Designing a minibinder for a TonB-dependent receptor plug domain-containing protein

Our target is a TonB-dependent receptor plug domain-containing protein from a Gemmatimonadaceae bacterium.

Target sequence: MRAIRTRAARLVLPVAATLALACAGAGRRNAPGLAHDPNLITADEISTVNAMTAYDVVKRLRPHFLVSRGPTSIVDTRPTTPVVYLDGVRYGDISTLVGIEASHVATIRYITGPEAQQRFGSDNVGGAILVTTKQ

Starting binder sequence: SKAKRIIKRAKKAVKDVKKKDDYSEKSAEKLQDILAELSSVIMKGEVDEDDEELIDEIEEVSEELVDLIKKLPKYAKVAAIQLRNIRRLLA

Modelled complex:
Amino acid sequence: MRAIRTRAARLVLPVAATLALACAGAGRRNAPGLAHDPNLITADEISTVNAMTAYDVVKRLRPHFLVSRGPTSIVDTRPTTPVVYLDGVRYGDISTLVGIEASHVATIRYITGPEAQQRFGSDNVGGAILVTTKQ
Amino acid sequence: SKAKRIIKRAKKAVKDVKKKDDYSEKSAEKLQDILAELSSVIMKGEVDEDDEELIDEIEEVSEELVDLIKKLPKYAKVAAIQLRNIRRLLA
């Protein structure tokens, strides 16, 4: 009987199993899995996109921040959108995000209508987008 | 036009702040809200790019708003950013 049996058995099975485990671990070379908050864009996440403006950052990473909400009452049938705040100061509607340079942004957070109304007043029914700058 | 109504409100608000000498946070917030409305109207394309007189009025009143808002440090940085953006969009 020949040495052919030893070649096939020793090289295929253990190496394949090891590579499968390494591939599972290696598939997570970047560990920004901490970016699981759907309502927060962190500075780390911003640094990973090649975006010029806060609008582009949000569009790429959390496009649901930009979605218009339906009317909140029968009386006021207009769609509602989040209000943008820059460093705690009212800045405008979502279109004004194009005027905020991504390189100057530390975080972008969405808060819901009820929370936004509590913080900023009753005209924030569509929620708010809170932009903080690095400076 | 919507822009002209906002300009009229802005001019009145500037005059009222100067007349009353009221440089409080409440006044700054009111002026900043008007500046934010101007910015939004421009970005939505509701300002005719060929209307040079309107564009000059928008830039002039935006400068007046920011001059007053900047007297309060809390609002100065954001107001300056917004004026720079308005100028860029109207150029």

Every structure and binding outcome we discuss is a computer prediction, and none has been measured in the laboratory.

We begin with the starting binder as the template. If p.Ser40Asp is introduced, the predicted verdict for binding is severe impairment. Ser40, in the binder's second helix, lightly brushes the target's Gly92, Asp93, Ser95 and Thr96. With aspartate there, the binder finds no reliable placement. A plausible reason is that we have put a negative charge beside the target's negative Asp93. We keep serine.

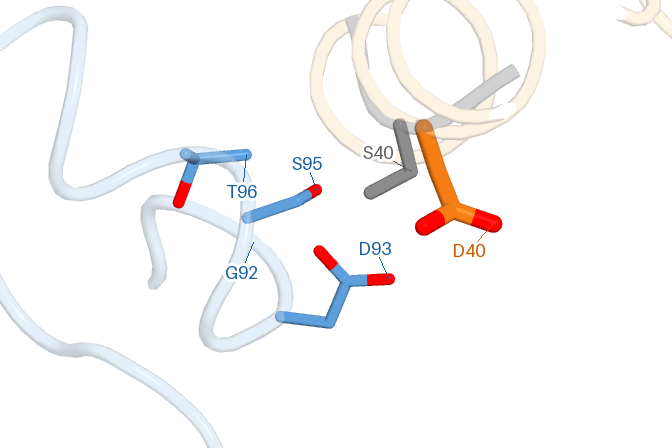
The p.Ser40Asp variant is laid onto the template's pose near target Gly92, Asp93, Ser95 and Thr96, with the old side chain gray, the new one orange and target residues blue. In every panel, a dashed line is a polar contact in that particular model; some don't hold up in repeat predictions, and the text doesn't count them.

Bearing the p.Gln82Pro substitution, the binder is predicted to bind the target far less strongly. Gln82, in the fourth helix, rests against the target's Tyr91 and hydrogen-bonds to its backbone. Proline cannot supply that bond and tends to break helices, and either problem could explain why the variant has no dependable pose. Glutamine stays.

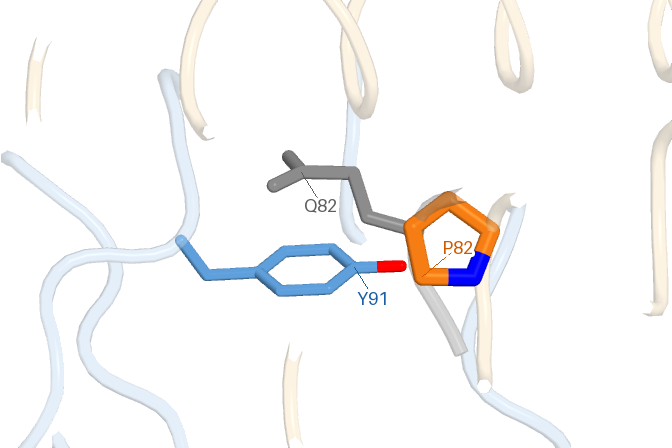
Position 82 is shown with p.Gln82Pro and target Tyr91.

Due to p.Lys77Arg, the modelled interaction is reinforced. Lys77, also in the fourth helix, forms a salt bridge with the target's Asp87 and a hydrogen bond with its Thr133. Arginine keeps both, though it no longer packs against Thr133. Elsewhere, binder Asn85 gains hydrogen bonds to target Tyr91 and Gly99, while binder Ile81 leaves Tyr91. Arginine's broad, charged tip may bridge its partners in a way that seats the helix better. This variant becomes the template.

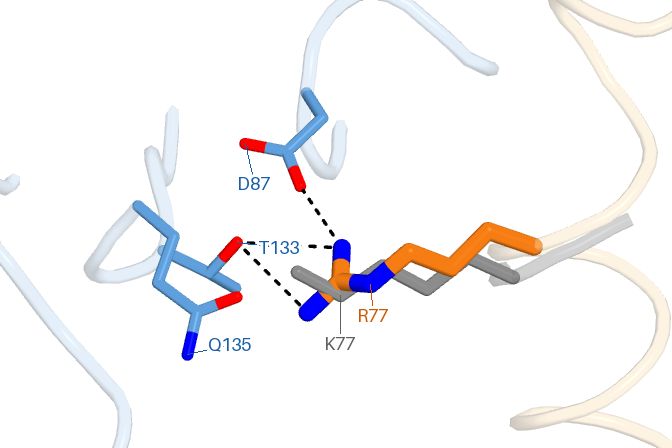
The p.Lys77Arg substitution appears with target Asp87, Thr133 and Gln135.

Within the binder, the p.Asn85His change sharply decreases its predicted affinity for the target. The fourth helix's Asn85 hydrogen-bonds to the target's Tyr91 and the backbone of Gly99, whereas histidine only leans on Gly99. Binder Ile81 gains contact with target Leu86, but in the second helix Ala36 loses its packing and Ser40 its bond to target Asp93. The ring may be too bulky here, nudging the binder out of place. The template stands.

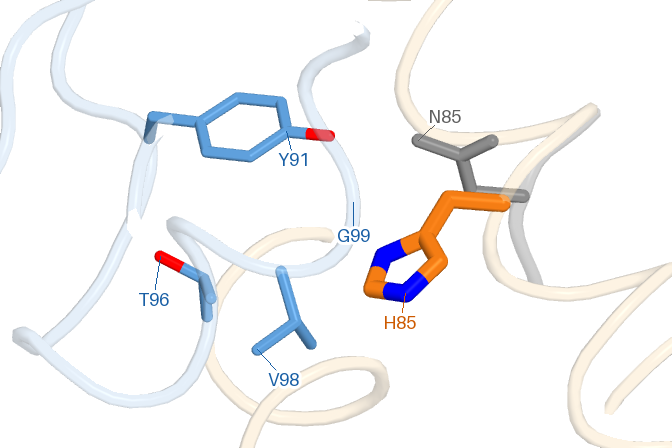
A close-up shows p.Asn85His among target Tyr91, Thr96, Val98 and Gly99.

The predicted consequence of p.Met43Phe is greatly strengthened binding. Met43, in the second helix, lies against the target's Ser95, Thr96 and Val98. Phenylalanine covers the same residues and reaches Gly99 too, while binder Ser40 settles against target Asp93. Glycine has no side chain, so this helical patch probably offers room for a broad, rigid ring to bury more surface. We carry Phe43 forward alongside Arg77.

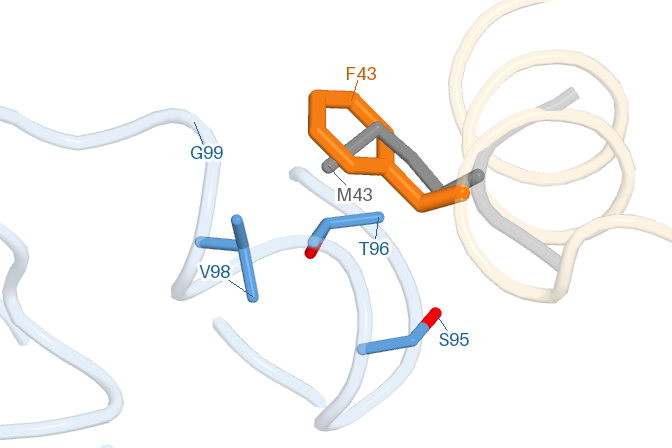
Here p.Met43Phe is drawn with target Ser95, Thr96, Val98 and Gly99.

If p.Lys44Gln and p.Val78Tyr are introduced together, the computed verdict is a large impairment. In the template, Lys44 of the second helix forms a salt bridge with the target's Asp93, and Val78 of the fourth nestles among its Leu86, Val89 and Tyr91. The variant cannot be placed with any certainty. Glutamine removes the charge and tyrosine may overfill the valine's site, but we cannot divide the blame. Neither is kept.

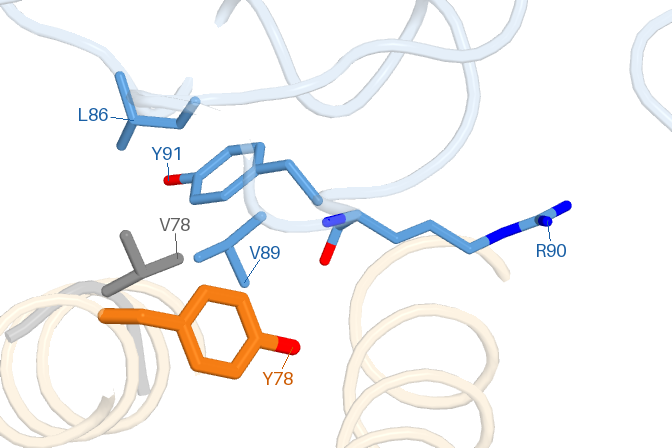
The variant is laid onto the template's pose to show p.Val78Tyr near target Leu86, Val89, Arg90 and Tyr91.

Bearing p.Gln32Leu, the binder is expected to bind much less strongly. Gln32, in the second helix, packs against the target's Val89 and hydrogen-bonds to the backbone of Arg90. Leucine merely grazes them. Farther along the helix, Ala36 loses contact with target Arg90 and Tyr91, and Ser40 loses its bond to the Asp93 backbone. Leucine's shape seems to fit this strand poorly, loosening its neighbors as well. We retain Gln32.

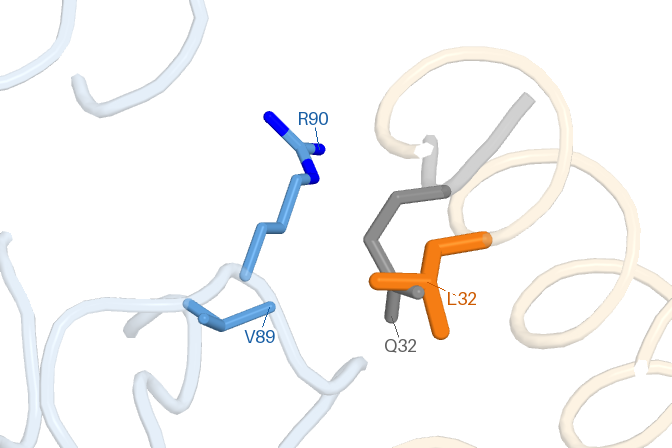
The p.Gln32Leu substitution is shown beside target Val89 and Arg90.

Due to p.Asn85Ala and p.Leu89Gln together, the predicted interaction is reinforced. Alanine gives up the asparagine's hydrogen bonds to target Tyr91 and Gly99 but still touches Gly99. Binder position 89, farther along the fourth helix, has no lasting target contact before or after. Meanwhile, the backbone of binder Ser40 gains a bond to target Ser95, and Ile81 packs against target Leu86. A small, helix-friendly residue at 85 may allow a closer fit, although neither substitution is tested alone. Both enter the template.

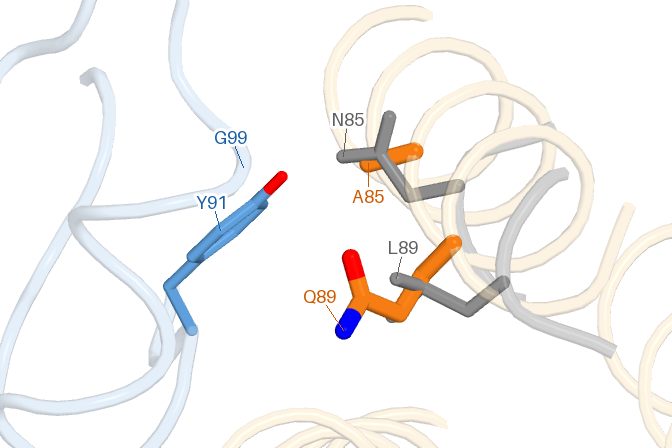
The variant with p.Asn85Ala and p.Leu89Gln is shown near target Tyr91 and Gly99.

Within the binder, the paired changes p.Phe43Pro and p.Ala85Ser greatly decrease its modelled affinity. Serine touches the target's Gly99 as alanine does, but proline loses the phenylalanine's whole patch, from Ser95 to Gly99. Binder Ser40 also loses its bonds to target Asp93 and Ser95, and Lys44 loses its salt bridge. The damage clusters around the proline, which suggests a distorted second helix, though we cannot clear the serine. We discard both.

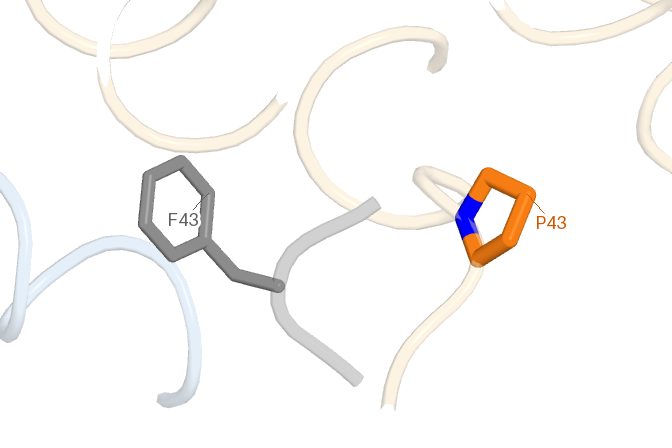
The template is laid onto the variant's pose to show p.Phe43Pro, with no target residue near enough to draw.

The expected consequence of p.Gln82Phe is greatly weakened binding. Phenylalanine still packs against the target's Tyr91 but cannot make the glutamine's bond to its backbone. New contacts appear, including a salt bridge from binder Asp33 to target Arg90, while binder Ala36 leaves Tyr91 and Ser40 rearranges its contact with Asp93. The ring probably both crowds the site and deprives the backbone of a partner. Gln82 remains.

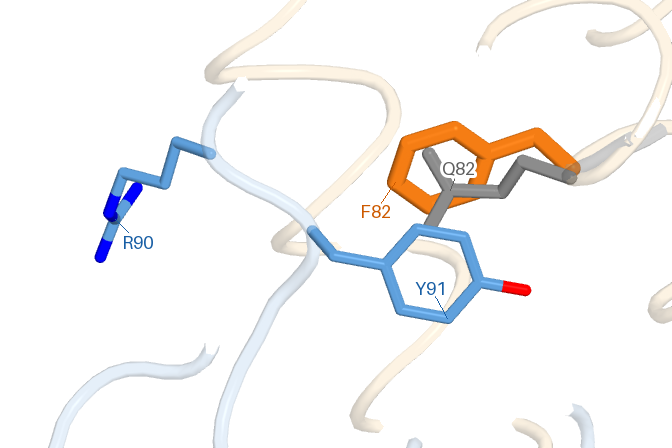
A close-up shows p.Gln82Phe with target Arg90 and Tyr91.

If p.Arg88Lys is introduced, the predicted verdict is essentially no change. Arg88, in the fourth helix, forms a salt bridge with Glu101 in a target loop, and lysine does the same. Either positive side chain appears to serve here. With nothing gained, the template keeps arginine.

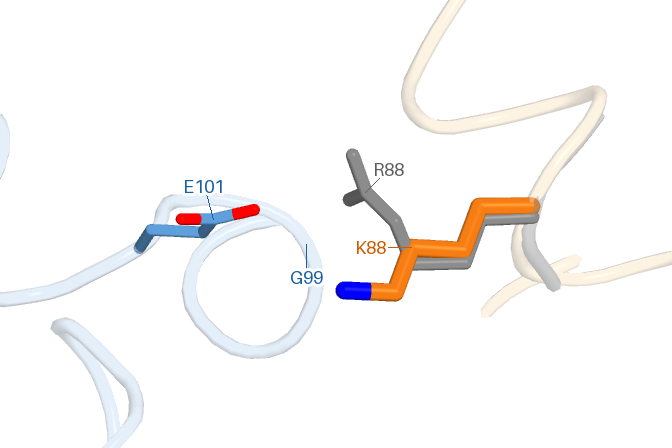
The p.Arg88Lys substitution appears with target Gly99 and Glu101.

Bearing p.Ala36Pro and p.Ser39Asn, the binder is predicted to bind far less strongly. Both positions lie in the second helix. Proline keeps the alanine's packing on target Arg90 and Tyr91. Where Ser39 just skims target Tyr91 and Thr96, asparagine bonds to the Tyr91 backbone. Next door, however, Ser40 loses its hold on target Asp93 and Ser95. A proline kink could explain this, but so could crowding by asparagine. Neither goes forward.

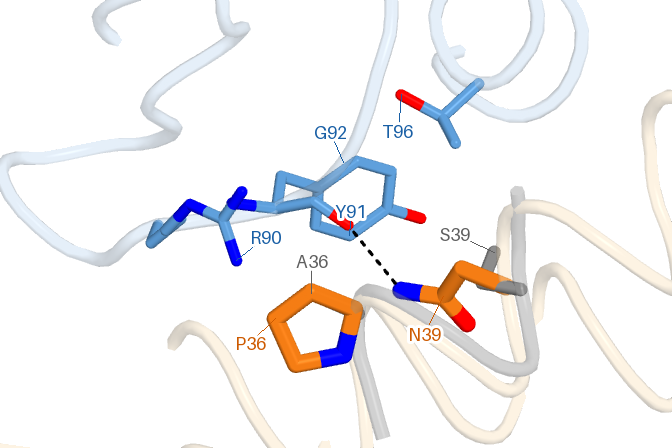
Here p.Ala36Pro and p.Ser39Asn are drawn with target Arg90, Tyr91, Gly92 and Thr96.

Due to p.Gln32Ile, the modelled interaction is left largely undisturbed. Isoleucine gives up the glutamine's bond to the target's Arg90 backbone but packs against both Val89 and Arg90. Compare leucine, which also lacks that bond and fares badly. Good packing can apparently stand in for the hydrogen bond, though the contacts do not tell us why only isoleucine achieves it. The template is unchanged.

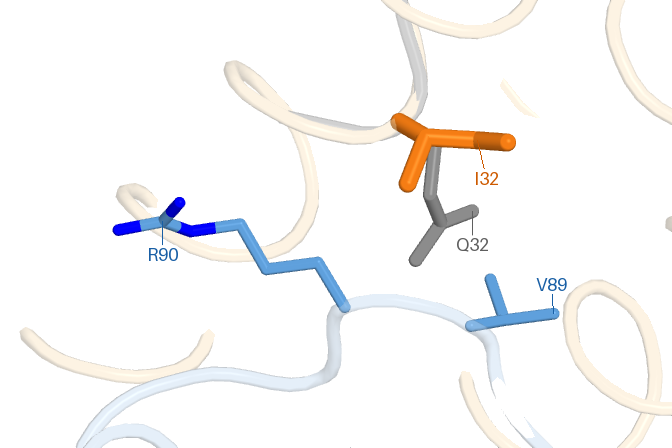
The template is laid onto the variant's pose to show p.Gln32Ile beside target Val89 and Arg90.

Within the binder, the changes p.Ala36Val and p.Ser40Asn do not appreciably alter its predicted affinity. Valine packs on target Arg90 and Tyr91, as alanine does. Asparagine keeps the serine's bond to the Asp93 backbone and adds packing on Gly92, but the bond to Ser95 goes. Binder Asp33 and Arg77 gain contacts with target Arg90 and Lys134, respectively. Since asparagine is about the size of aspartate, this supports charge as the earlier problem at 40, although the surrounding sequence differs. We keep Ala36 and Ser40.

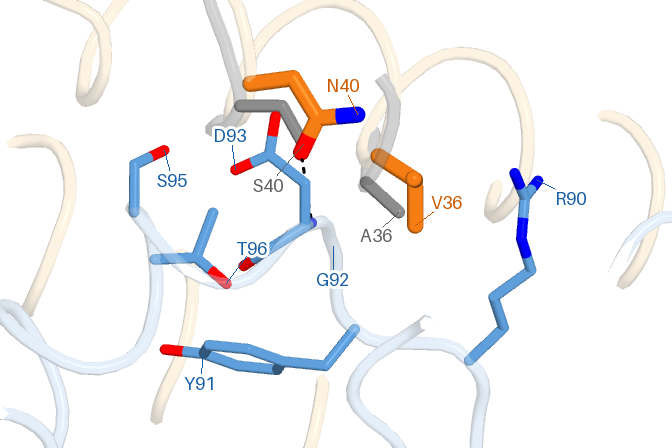
The p.Ala36Val and p.Ser40Asn substitutions are shown along target Arg90, Tyr91, Gly92, Asp93, Ser95 and Thr96.

The computed consequence of p.Gln32Glu is weakened binding. Glutamate still packs against the target's Val89, but the bond to the Arg90 backbone disappears, as does binder Ser40's bond to target Ser95. No salt bridge forms with Arg90. Charged glutamate cannot donate a hydrogen bond as glutamine can, and it seems to lack isoleucine's compensating packing. Glutamine stays.

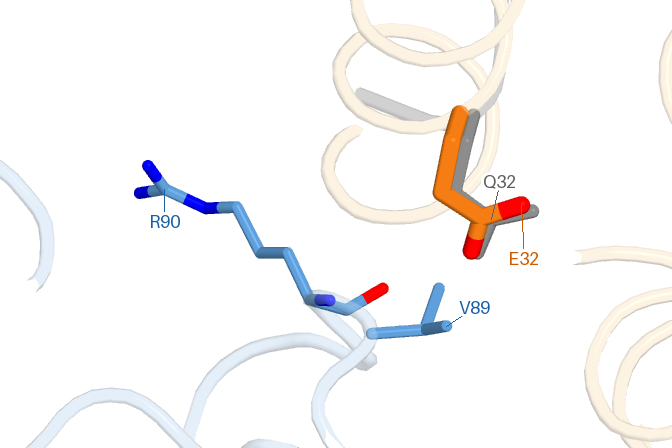
A close-up shows p.Gln32Glu with target Val89 and Arg90.

If p.Val78Asn is introduced, the expected verdict is impairment. Valine fits against the target's Leu86, Val89 and Tyr91. Asparagine adds a hydrogen bond to the Leu86 backbone and keeps the packing on Leu86 and Val89, but loses Tyr91. The new bond probably fails to repay the cost of burying a polar group in a hydrophobic site. We retain valine.

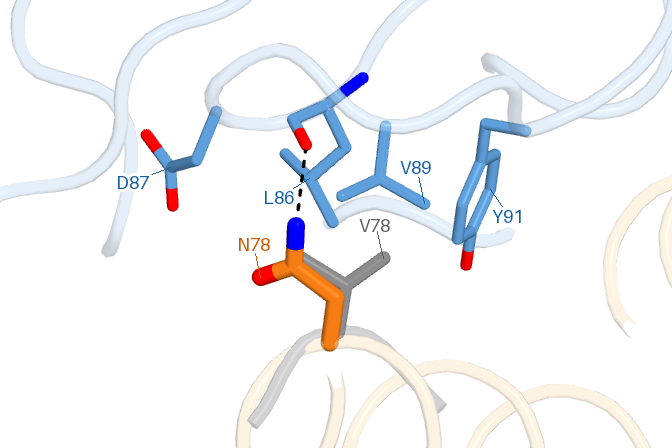
The p.Val78Asn substitution appears among target Leu86, Asp87, Val89 and Tyr91.

Bearing p.Gln82Arg, the binder is predicted to bind less strongly. Arginine preserves the glutamine's contacts with target Tyr91 and adds a bond to the Arg90 backbone. Yet binder Gln32 loses its own bond to that backbone, and Ser40 trades packing on target Asp93 for a hydrogen bond. Arg77 also reaches target Lys134. The longer side chain may displace Gln32, and it brings positive charge near Arg90, though the contacts leave the cause unsettled. The template stands.

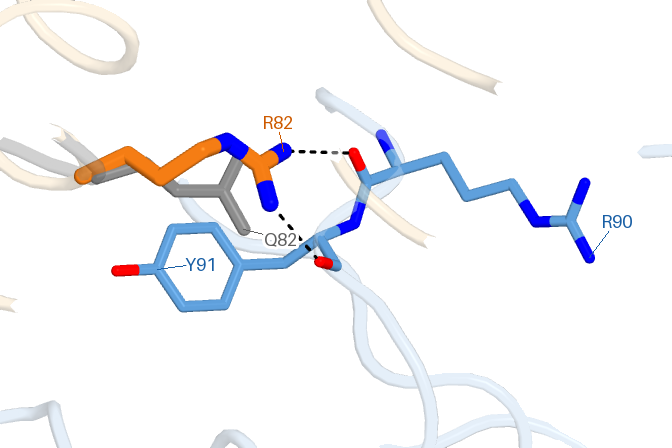
Here p.Gln82Arg is drawn with target Arg90 and Tyr91.

Our best design therefore carries p.Met43Phe, p.Lys77Arg, p.Asn85Ala and p.Leu89Gln. It is predicted to bind far better than the starting binder, and its interface is modelled with confidence.

Final binder sequence: SKAKRIIKRAKKAVKDVKKKDDYSEKSAEKLQDILAELSSVIFKGEVDEDDEELIDEIEEVSEELVDLIKKLPKYARVAAIQLRAIRRQLA

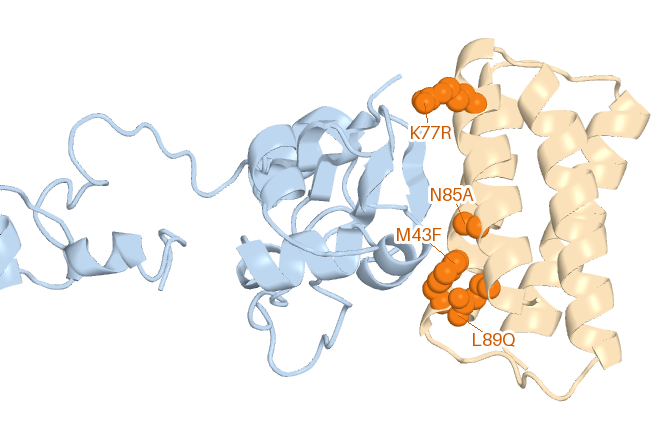
The whole final complex is shown with the target pale blue, the binder pale orange and the side chains that differ from the start as orange spheres.

So what does this target want? The predictions favor the binder's second and fourth helices lying against the target's stretch from Leu86 to Glu101. They favor an aromatic ring at binder position 43, covering target Ser95, Thr96, Val98 and Gly99, and a compact hydrophobic residue at 78, with Tyr75 and Ile81 helping to cover target Val89 and Leu86. Alanine suits 85, at least when paired with Gln89.

Among the polar contacts, they favor glutamine at binder position 82, facing the target's Tyr91 backbone, and a small, neutral hydrogen-bonding residue at 40. Position 32 takes glutamine or isoleucine, and 36 takes alanine or, alongside Asn40, valine. Positive side chains meet the target's acidic residues: Lys44 faces Asp93, arginine in preference to lysine at 77 faces Asp87, and either one at 88 faces Glu101.

The predictions argue against proline in these helices, negative charge at binder positions 32 or 40, leucine at 32, asparagine at 78, histidine at 85, and phenylalanine or arginine at 82. Throughout, they favor a side chain that fits without disturbing its neighbors over one that simply adds a hydrogen bond.